The target is a hemerythrin HHE cation binding domain protein from Chrysiogenaceae. The site considered here is a largely helical surface, where acidic and basic side chains lie among small hydrophobic patches. The binder is a nanobody of 115 residues. Each chain is numbered sequentially, so the nanobody's positions do not follow an antibody numbering scheme.

Target sequence: MALIQELIHDHKELFCLLDEVRQLGVGNETGRQKLMGAKKALLAHLEKEDRHLYPKLEQASRQDPRLGKIYSSFASEMDEISRFAVAFFEHPWEEKNRLDFARDFGKLYATLRQRISREESILYREFEKLST

Starting nanobody: QVQLQESGGGLVQAGGSLRLSCAVSGIAVSDARMYWYRQAPGKQRELVAIITRLGRTSYADSAKGRFTISRDNTKNTVYLQMDNLKPEDTAVYYCNALVDAESYWGQGTQVTVSS

Predicted complex (target, then binder):
Amino acid sequence: MALIQELIHDHKELFCLLDEVRQLGVGNETGRQKLMGAKKALLAHLEKEDRHLYPKLEQASRQDPRLGKIYSSFASEMDEISRFAVAFFEHPWEEKNRLDFARDFGKLYATLRQRISREESILYREFEKLST
Amino acid sequence: QVQLQESGGGLVQAGGSLRLSCAVSGIAVSDARMYWYRQAPGKQRELVAIITRLGRTSYADSAKGRFTISRDNTKNTVYLQMDNLKPEDTAVYYCNALVDAESYWGQGTQVTVSS
């Protein structure tokens, strides 16, 4: 389905940007620009899911308790991730706080990687089952 | 342009209640993830409550059972009802919207809870 293919592409684009940010750091303009690109990619991806993925899953979950448990778990985790991500990207990162940046970036990166793996292996497969 | 304007803050005694409002223009609140955050002096900004596009609500542990987020789509406004307020709830409260791949913030409203 075109939506799921787009969402998986979004994941690859996001991690390409995050990998570049990790290599460049935030002590230079190129790294900070890549960080802002990663922010925009993440927010666009979250909005695409909120507009096109979650409404269909929520509707289907009303008549399928198994799907309801899956949907609720992923939605709750998204709330936690969006909370952490917003705080992280809004922070004025500079060279002087590069150690704090590395710690918080590493946490965000690992969290997103684990989330994305579960989305592609579980959530997106459940969504595809709703399409005939 | 998207604009968020918080109101309803003020001074209140411990145990009291306040209702904060976030008036939104430029987008429909039903199209966004809406958040309330707060920031006490010298502390990091922390989440208080979320209401999603679908209307699901979620709360930080510090707010559960005392605070309620809601929205009125016809008035394009998000609310935070705060009950049983404590001095540690003293902070500037911010409304935040995630929509159109952007994050938008209001200017904040001060809440001060006296003992």

All structures and changes in binding described here are predictions, not measurements. Each mutant is made from, and compared with, the best design so far, called the incumbent.

At the outset, the nanobody's CDR1 uses R33 to form salt bridges with target D50 and D79. Its CDR2 lies against target D50, R51, Y54 and D79, and its CDR3 reaches target K40, L43, E47 and V86.

The first mutant is A101P+S103L. Think of this pair as a predicted downgrade to binding. In the incumbent, A101 rests on target A44 and makes a backbone hydrogen bond to target E47, while S103 only grazes the surface. The mutant cannot be placed reliably, so its contacts are unknown. Proline lacks a backbone NH and may forfeit that bond, but the two substitutions cannot be judged separately.

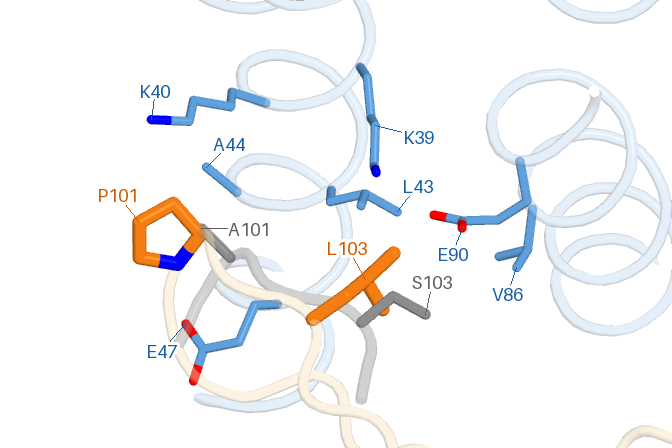
A101P+S103L near target L43, A44, E47 and E90, with old side chains in gray, new ones in orange and target residues in blue. Each close-up shows one of several predicted models, with close polar atoms joined by dashes; the text follows the consensus of the predictions, so the two can differ.

Carrying R53D+L54W+L98Y, the binder is predicted to bind worse than the incumbent. The original R53 lies against target D50 and R51, L54 against target Y54, P55 and E58, and L98 against target L43 and V86. No dependable complex emerges. An acid beside target D50 could be at fault, as could either large ring.

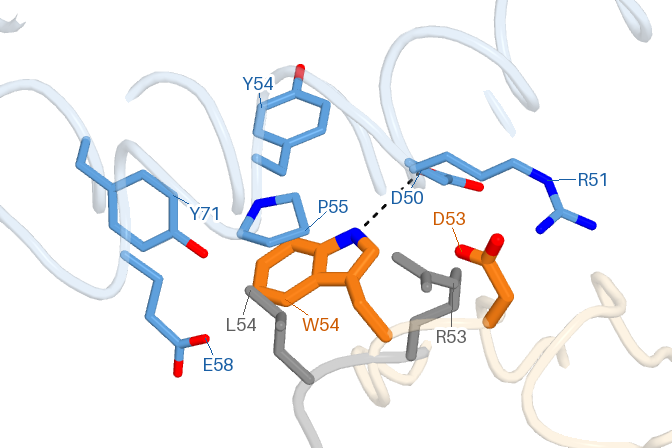
R53D and L54W with target D50, R51, Y54, P55 and E58.

Once D31N+R33G+S58R is introduced, the binder is expected to grip the target more loosely than the incumbent does. Its placement becomes uncertain. D31 and S58 have little contact to lose, whereas glycine cannot make the salt bridges from R33 to target D50 and D79. That makes R33G the likeliest cause, though it is not tested alone.

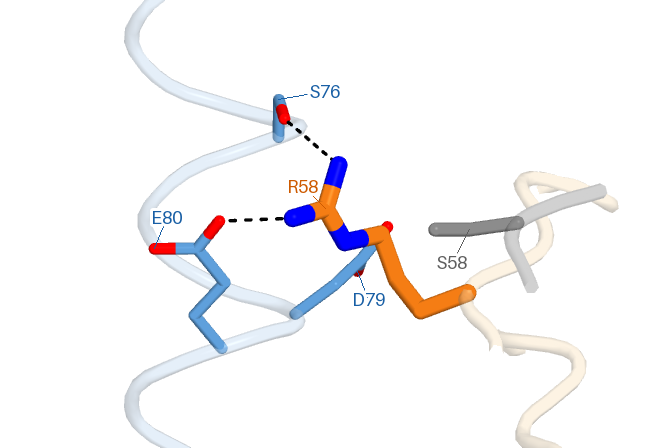
S58R with target S76, D79 and E80.

Think of R53I as a neutral substitution for predicted binding. Isoleucine keeps the packing on target D50 and R51 and removes a positive charge from beside the latter, but gives up a hydrogen bond to the target D50 backbone. Elsewhere, the binder gains backbone hydrogen bonds to target R51 and R83 while losing contacts with target D79 and S82. Gains and losses seem to cancel, and the incumbent stays.

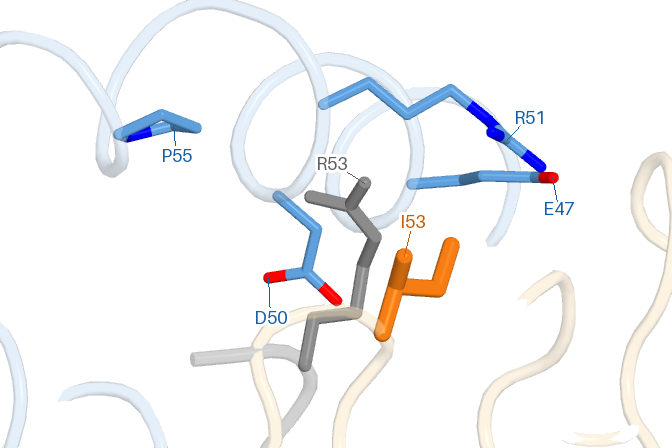
R53I with target E47, D50, R51 and P55.

Carrying L54R+S58N+S103L, the binder is computed to bind much like the incumbent. R54 forms a salt bridge with target E58, N58 settles against target D79, and L103 covers target L43 and E90. However, binder Y35 loses its hydrogen bond to target S82, and binder L98 leaves target V86. The new contacts bring no net advantage, and the mutant is set aside.

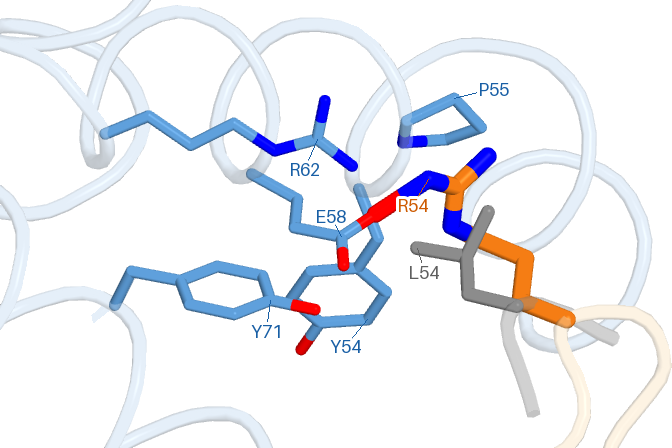
L54R with target Y54, P55, E58 and R62.

Once A101G is made, the binder's predicted grip is looser than the incumbent's. The substitution removes the methyl group that rests on target A44, and the binding geometry is left unresolved. Lost packing or a more flexible CDR3 could be responsible in this sequence.

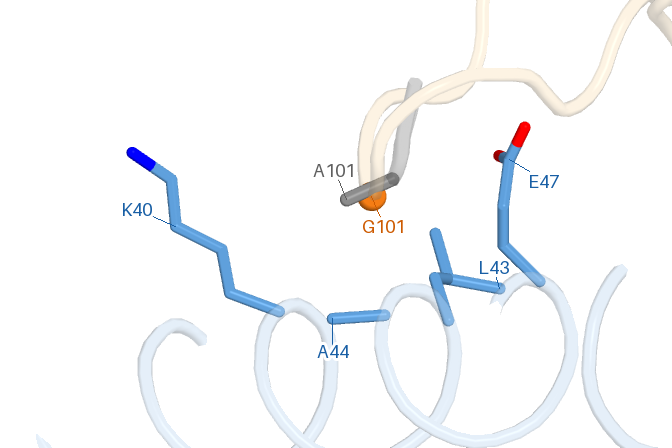
A101G with target K40, L43, A44 and E47.

Think of L98S+A101G as a large predicted upgrade to binding. The mutant becomes the incumbent. Serine trades leucine's packing on target L43 and V86 for a hydrogen bond to target E47, and G101 keeps the backbone bond to that same glutamate. Binder R33 exchanges its salt bridge to target D79 for contacts with target L46 and S82, while binder Y35 moves from target S82 to V86.

Since A101G alone is unfavorable, L98S makes the difference here, although whether it needs the glycine is untested. A small polar side chain plausibly lets CDR3 settle around the target's carboxylate.

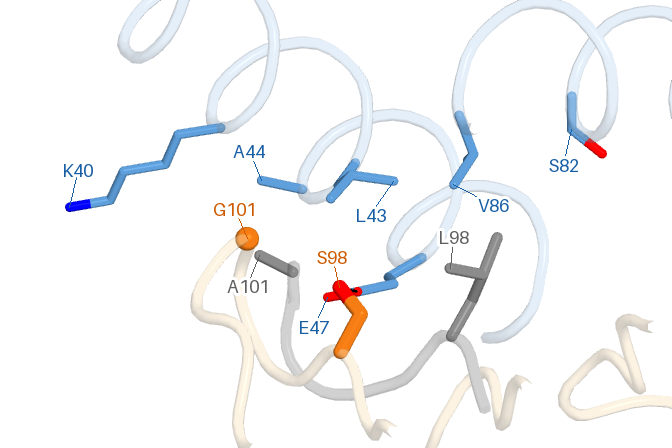
L98S+A101G with target L43, A44, E47 and V86.

Carrying V99Y+G101V, the binder is predicted to bind far worse than the incumbent. V99 scarcely meets target E47, whereas G101 bonds to it through the backbone. The mutant yields no trustworthy arrangement. A branched side chain at 101 may crowd this close approach, but the tyrosine's share is unknown.

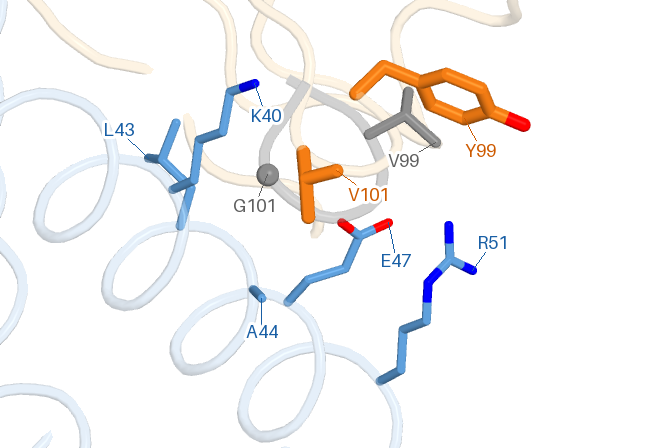
V99Y+G101V with target L43, A44, E47 and R51.

Once L54F is made, the binder is expected to hold the target far more loosely than the incumbent does. Leucine touches target Y54 and P55, but phenylalanine retains only P55. Nearby, binder R53 loses its hydrogen bond to the target D50 backbone, and binder R56 and S58 lose packing on target D79 and R83, respectively. This lone substitution suggests that the ring displaces CDR2.

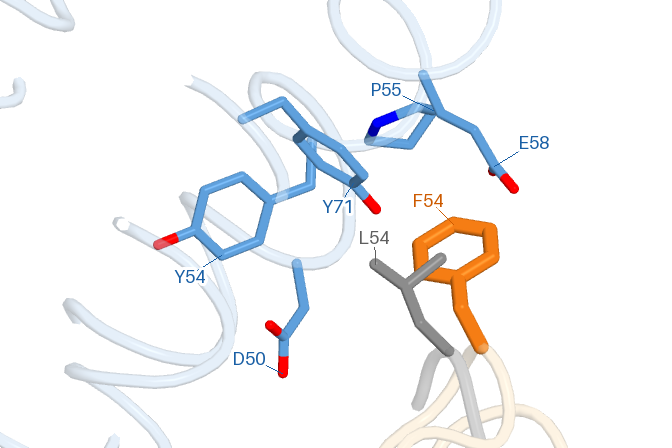
L54F with target D50, Y54, P55 and E58.

Think of L54Y+T57K as a downgrade to modelled binding. Like phenylalanine, the new tyrosine keeps only the contact with target P55, and binder R53 again loses its bond to target D50, along with its packing there. K57 remains as distant from target D79 as the threonine was. The repeated pattern points to a poor fit for aromatic rings at binder position 54.

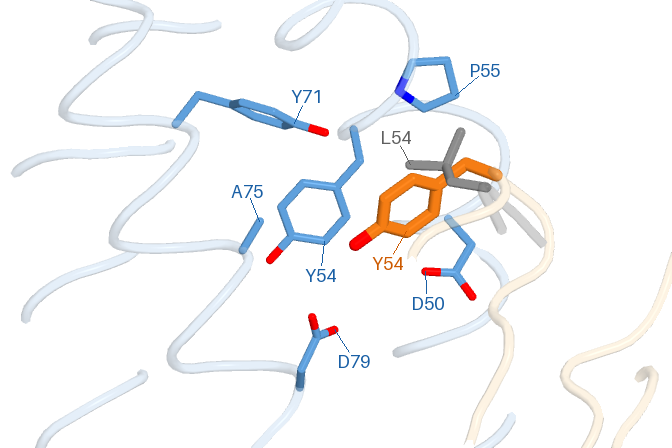
L54Y with target D50, Y54, P55 and Y71.

Carrying I50K+T52I+R56K, the binder is computed to bind far worse than the incumbent. Beforehand, I50 lies on target R83, T52 is peripheral, and R56 lies on target A75 and forms a salt bridge with target D79. Afterwards, no position for the binder is convincing. Lysine at 50 could be repelled by target R83, and lysine at 56 may not reproduce arginine's geometry, but neither is isolated.

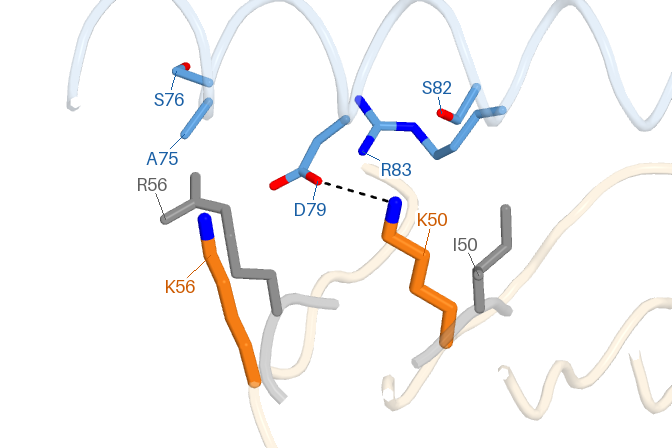
I50K and R56K with target A75, D79, S82 and R83.

Once R53I is made in the present incumbent, the binder is predicted to grip the target far more tightly, and the substitution is carried forward. Isoleucine packs against target E47 as well as D50 and R51, and its own backbone now hydrogen bonds to target D50. The repulsion from target R51 disappears, although binder S58 loses contacts with target E80 and R83.

The same substitution is neutral in the starting nanobody. The intervening L98S+A101G apparently positions the binder so that isoleucine can use the nonpolar stems of these charged side chains.

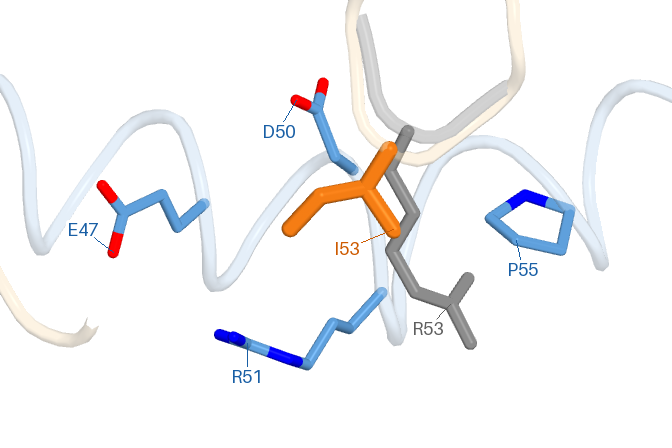
R53I in the L98S+A101G background, with target E47, D50, R51 and P55.

Think of L54P+S58N+V99Y as a predicted upgrade to binding. This mutant takes over as the incumbent. P54 rests on target D50, where leucine lay on target Y54. N58 keeps a hydrogen bond to target R83 and adds packing on target D79 and E80, and Y99 adds a backbone bond to target E47. In the framework, binder R45 trades its salt bridge with target E90 for a bond to that residue's backbone.

The credit belongs to the set. Still, its tolerance of V99Y casts more suspicion on G101V in the earlier pair.

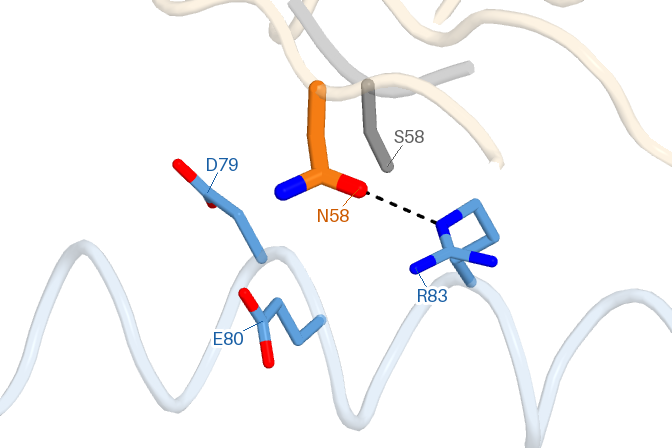
S58N with target D79, E80 and R83.

Carrying N96K+S98K+S103N, the binder is expected to bind far worse than the incumbent. N96 is marginal to the interface, but S98 touches target L43 and hydrogen bonds to target E47, and S103 bonds to target E90. The mutant's contacts cannot be established with confidence. Although lysine complements glutamate in charge, it may be too long for the space serine fills at 98.

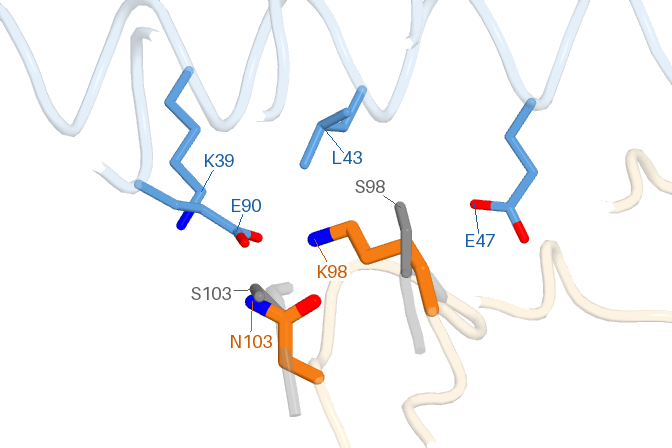
S98K and S103N with target K39, L43, E47 and E90.

Once R56I+N96Y is introduced, the binder's modelled grip is far looser than the incumbent's. I56 still touches target A75, but the packing and salt bridge with target D79 are gone. Y96 reaches target V86 as binder Y35 loses it, and binder Q44 loses its hydrogen bond to target H91. The missing salt bridge is a plausible cause, though the tyrosine may contribute.

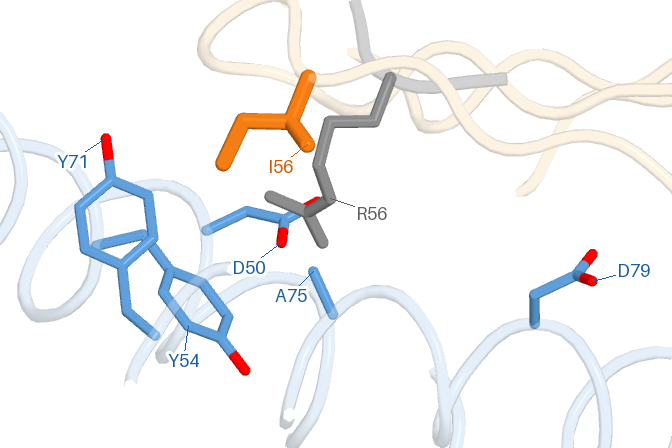
R56I with target D50, Y71, A75 and D79.

Think of D31N+I50F+S103H as a downgrade to predicted binding. Each new side chain finds a partner: N31 adds a hydrogen bond to target R51, F50 extends onto target D79, and H103 meets target K39 and L43. In exchange, position 103 loses its bond to target E90, as does binder R45, and binder D100 sits close to the like charge of target E47. These costs may outweigh the local gains.

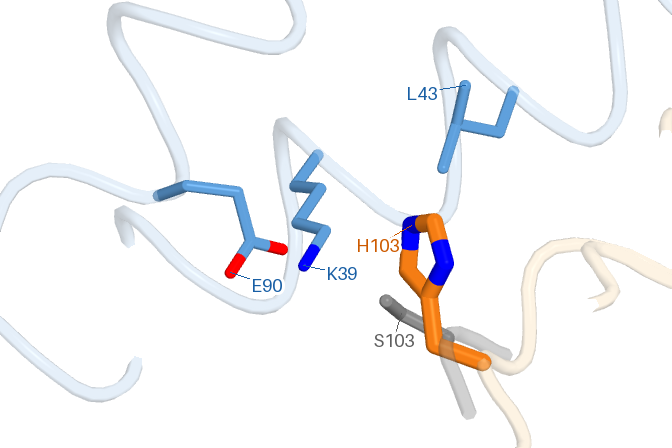
S103H with target K39, L43 and E90.

Carrying R56E+S103Y, the binder is predicted to bind far worse than the incumbent. E56 hydrogen bonds to target Y71 and abandons target A75 and D79, as might be expected of an acid near another acid. Y103 spreads over target K39, L43, V86 and E90 but lacks serine's hydrogen bond to the last. Binder R33 also loses its bond to target S82. Broader packing evidently does not compensate for the rest.

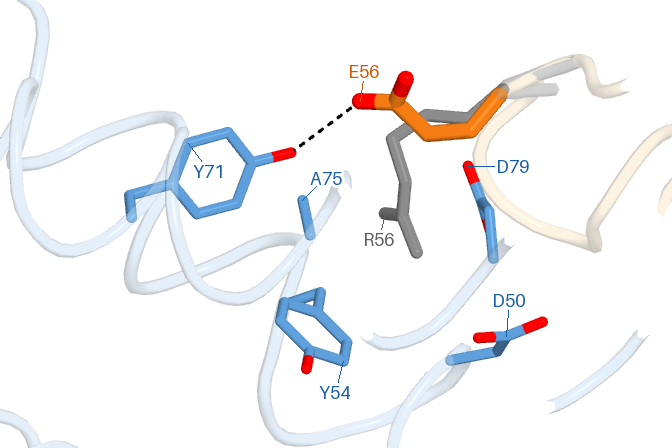
R56E with target Y71, A75 and D79.

Once I53R+P54L+S98L restores three starting residues, the binder is expected to grip the target far more loosely than the incumbent does. R53 again sits by the like charge of target R51, L54 returns to target Y54, and L98 cannot hydrogen bond to target E47. Binder R33 regains its salt bridge with target D79 but loses packing on target L46 and D50. The result supports the three replaced residues as a group.

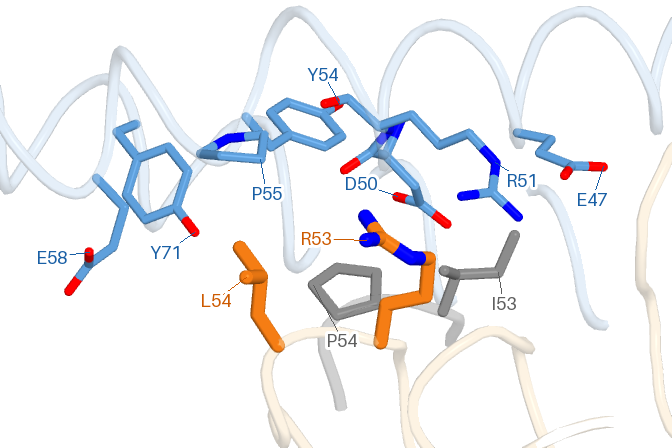
I53R and P54L with target E47, D50, R51 and Y54.

The best design overall therefore carries R53I+L54P+S58N+L98S+V99Y+A101G. Its modelled interface is confident, and it is predicted to bind far better than the starting nanobody.

Final nanobody: QVQLQESGGGLVQAGGSLRLSCAVSGIAVSDARMYWYRQAPGKQRELVAIITIPGRTNYADSAKGRFTISRDNTKNTVYLQMDNLKPEDTAVYYCNASYDGESYWGQGTQVTVSS

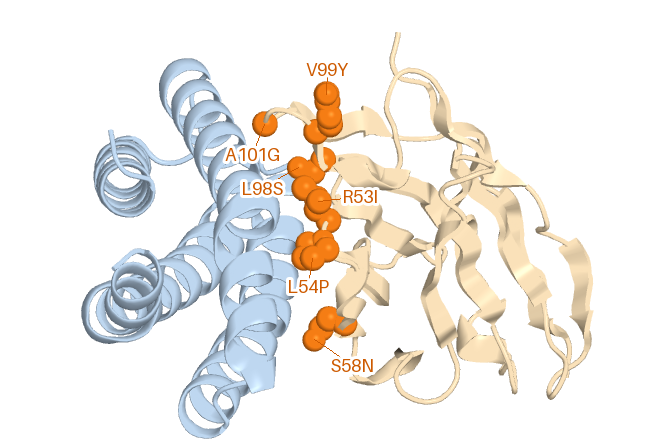
The whole final complex, with the target in pale blue, the binder in pale orange and the side chains that differ from the start as orange spheres.

The predictions favor a binder that surrounds target E47 with hydrogen bonds, from a small serine at 98 and from the backbone of positions 99 to 101. Glycine suits 101 when paired with that serine, while mutants with proline or valine there fare poorly. With this CDR3 in place, the ridge formed by target E47, D50 and R51 prefers isoleucine to arginine at binder position 53. Compact proline fits beside it at 54, where aromatic rings are best avoided.

The favored designs also keep arginine at 33 for target D50 and at 56 for target D79. Every mutant that replaces either is predicted to be weaker, though each has other substitutions too. Around target R83, V86 and A87, the best design uses hydrophobic Y35, L47 and I50, with polar N58 bonding to the arginine. It retains E102 opposite target K40 and a small hydrogen-bonding serine at 103 for target E90. What the predictions discourage is added bulk or charge that gains a local contact at the expense of this arrangement.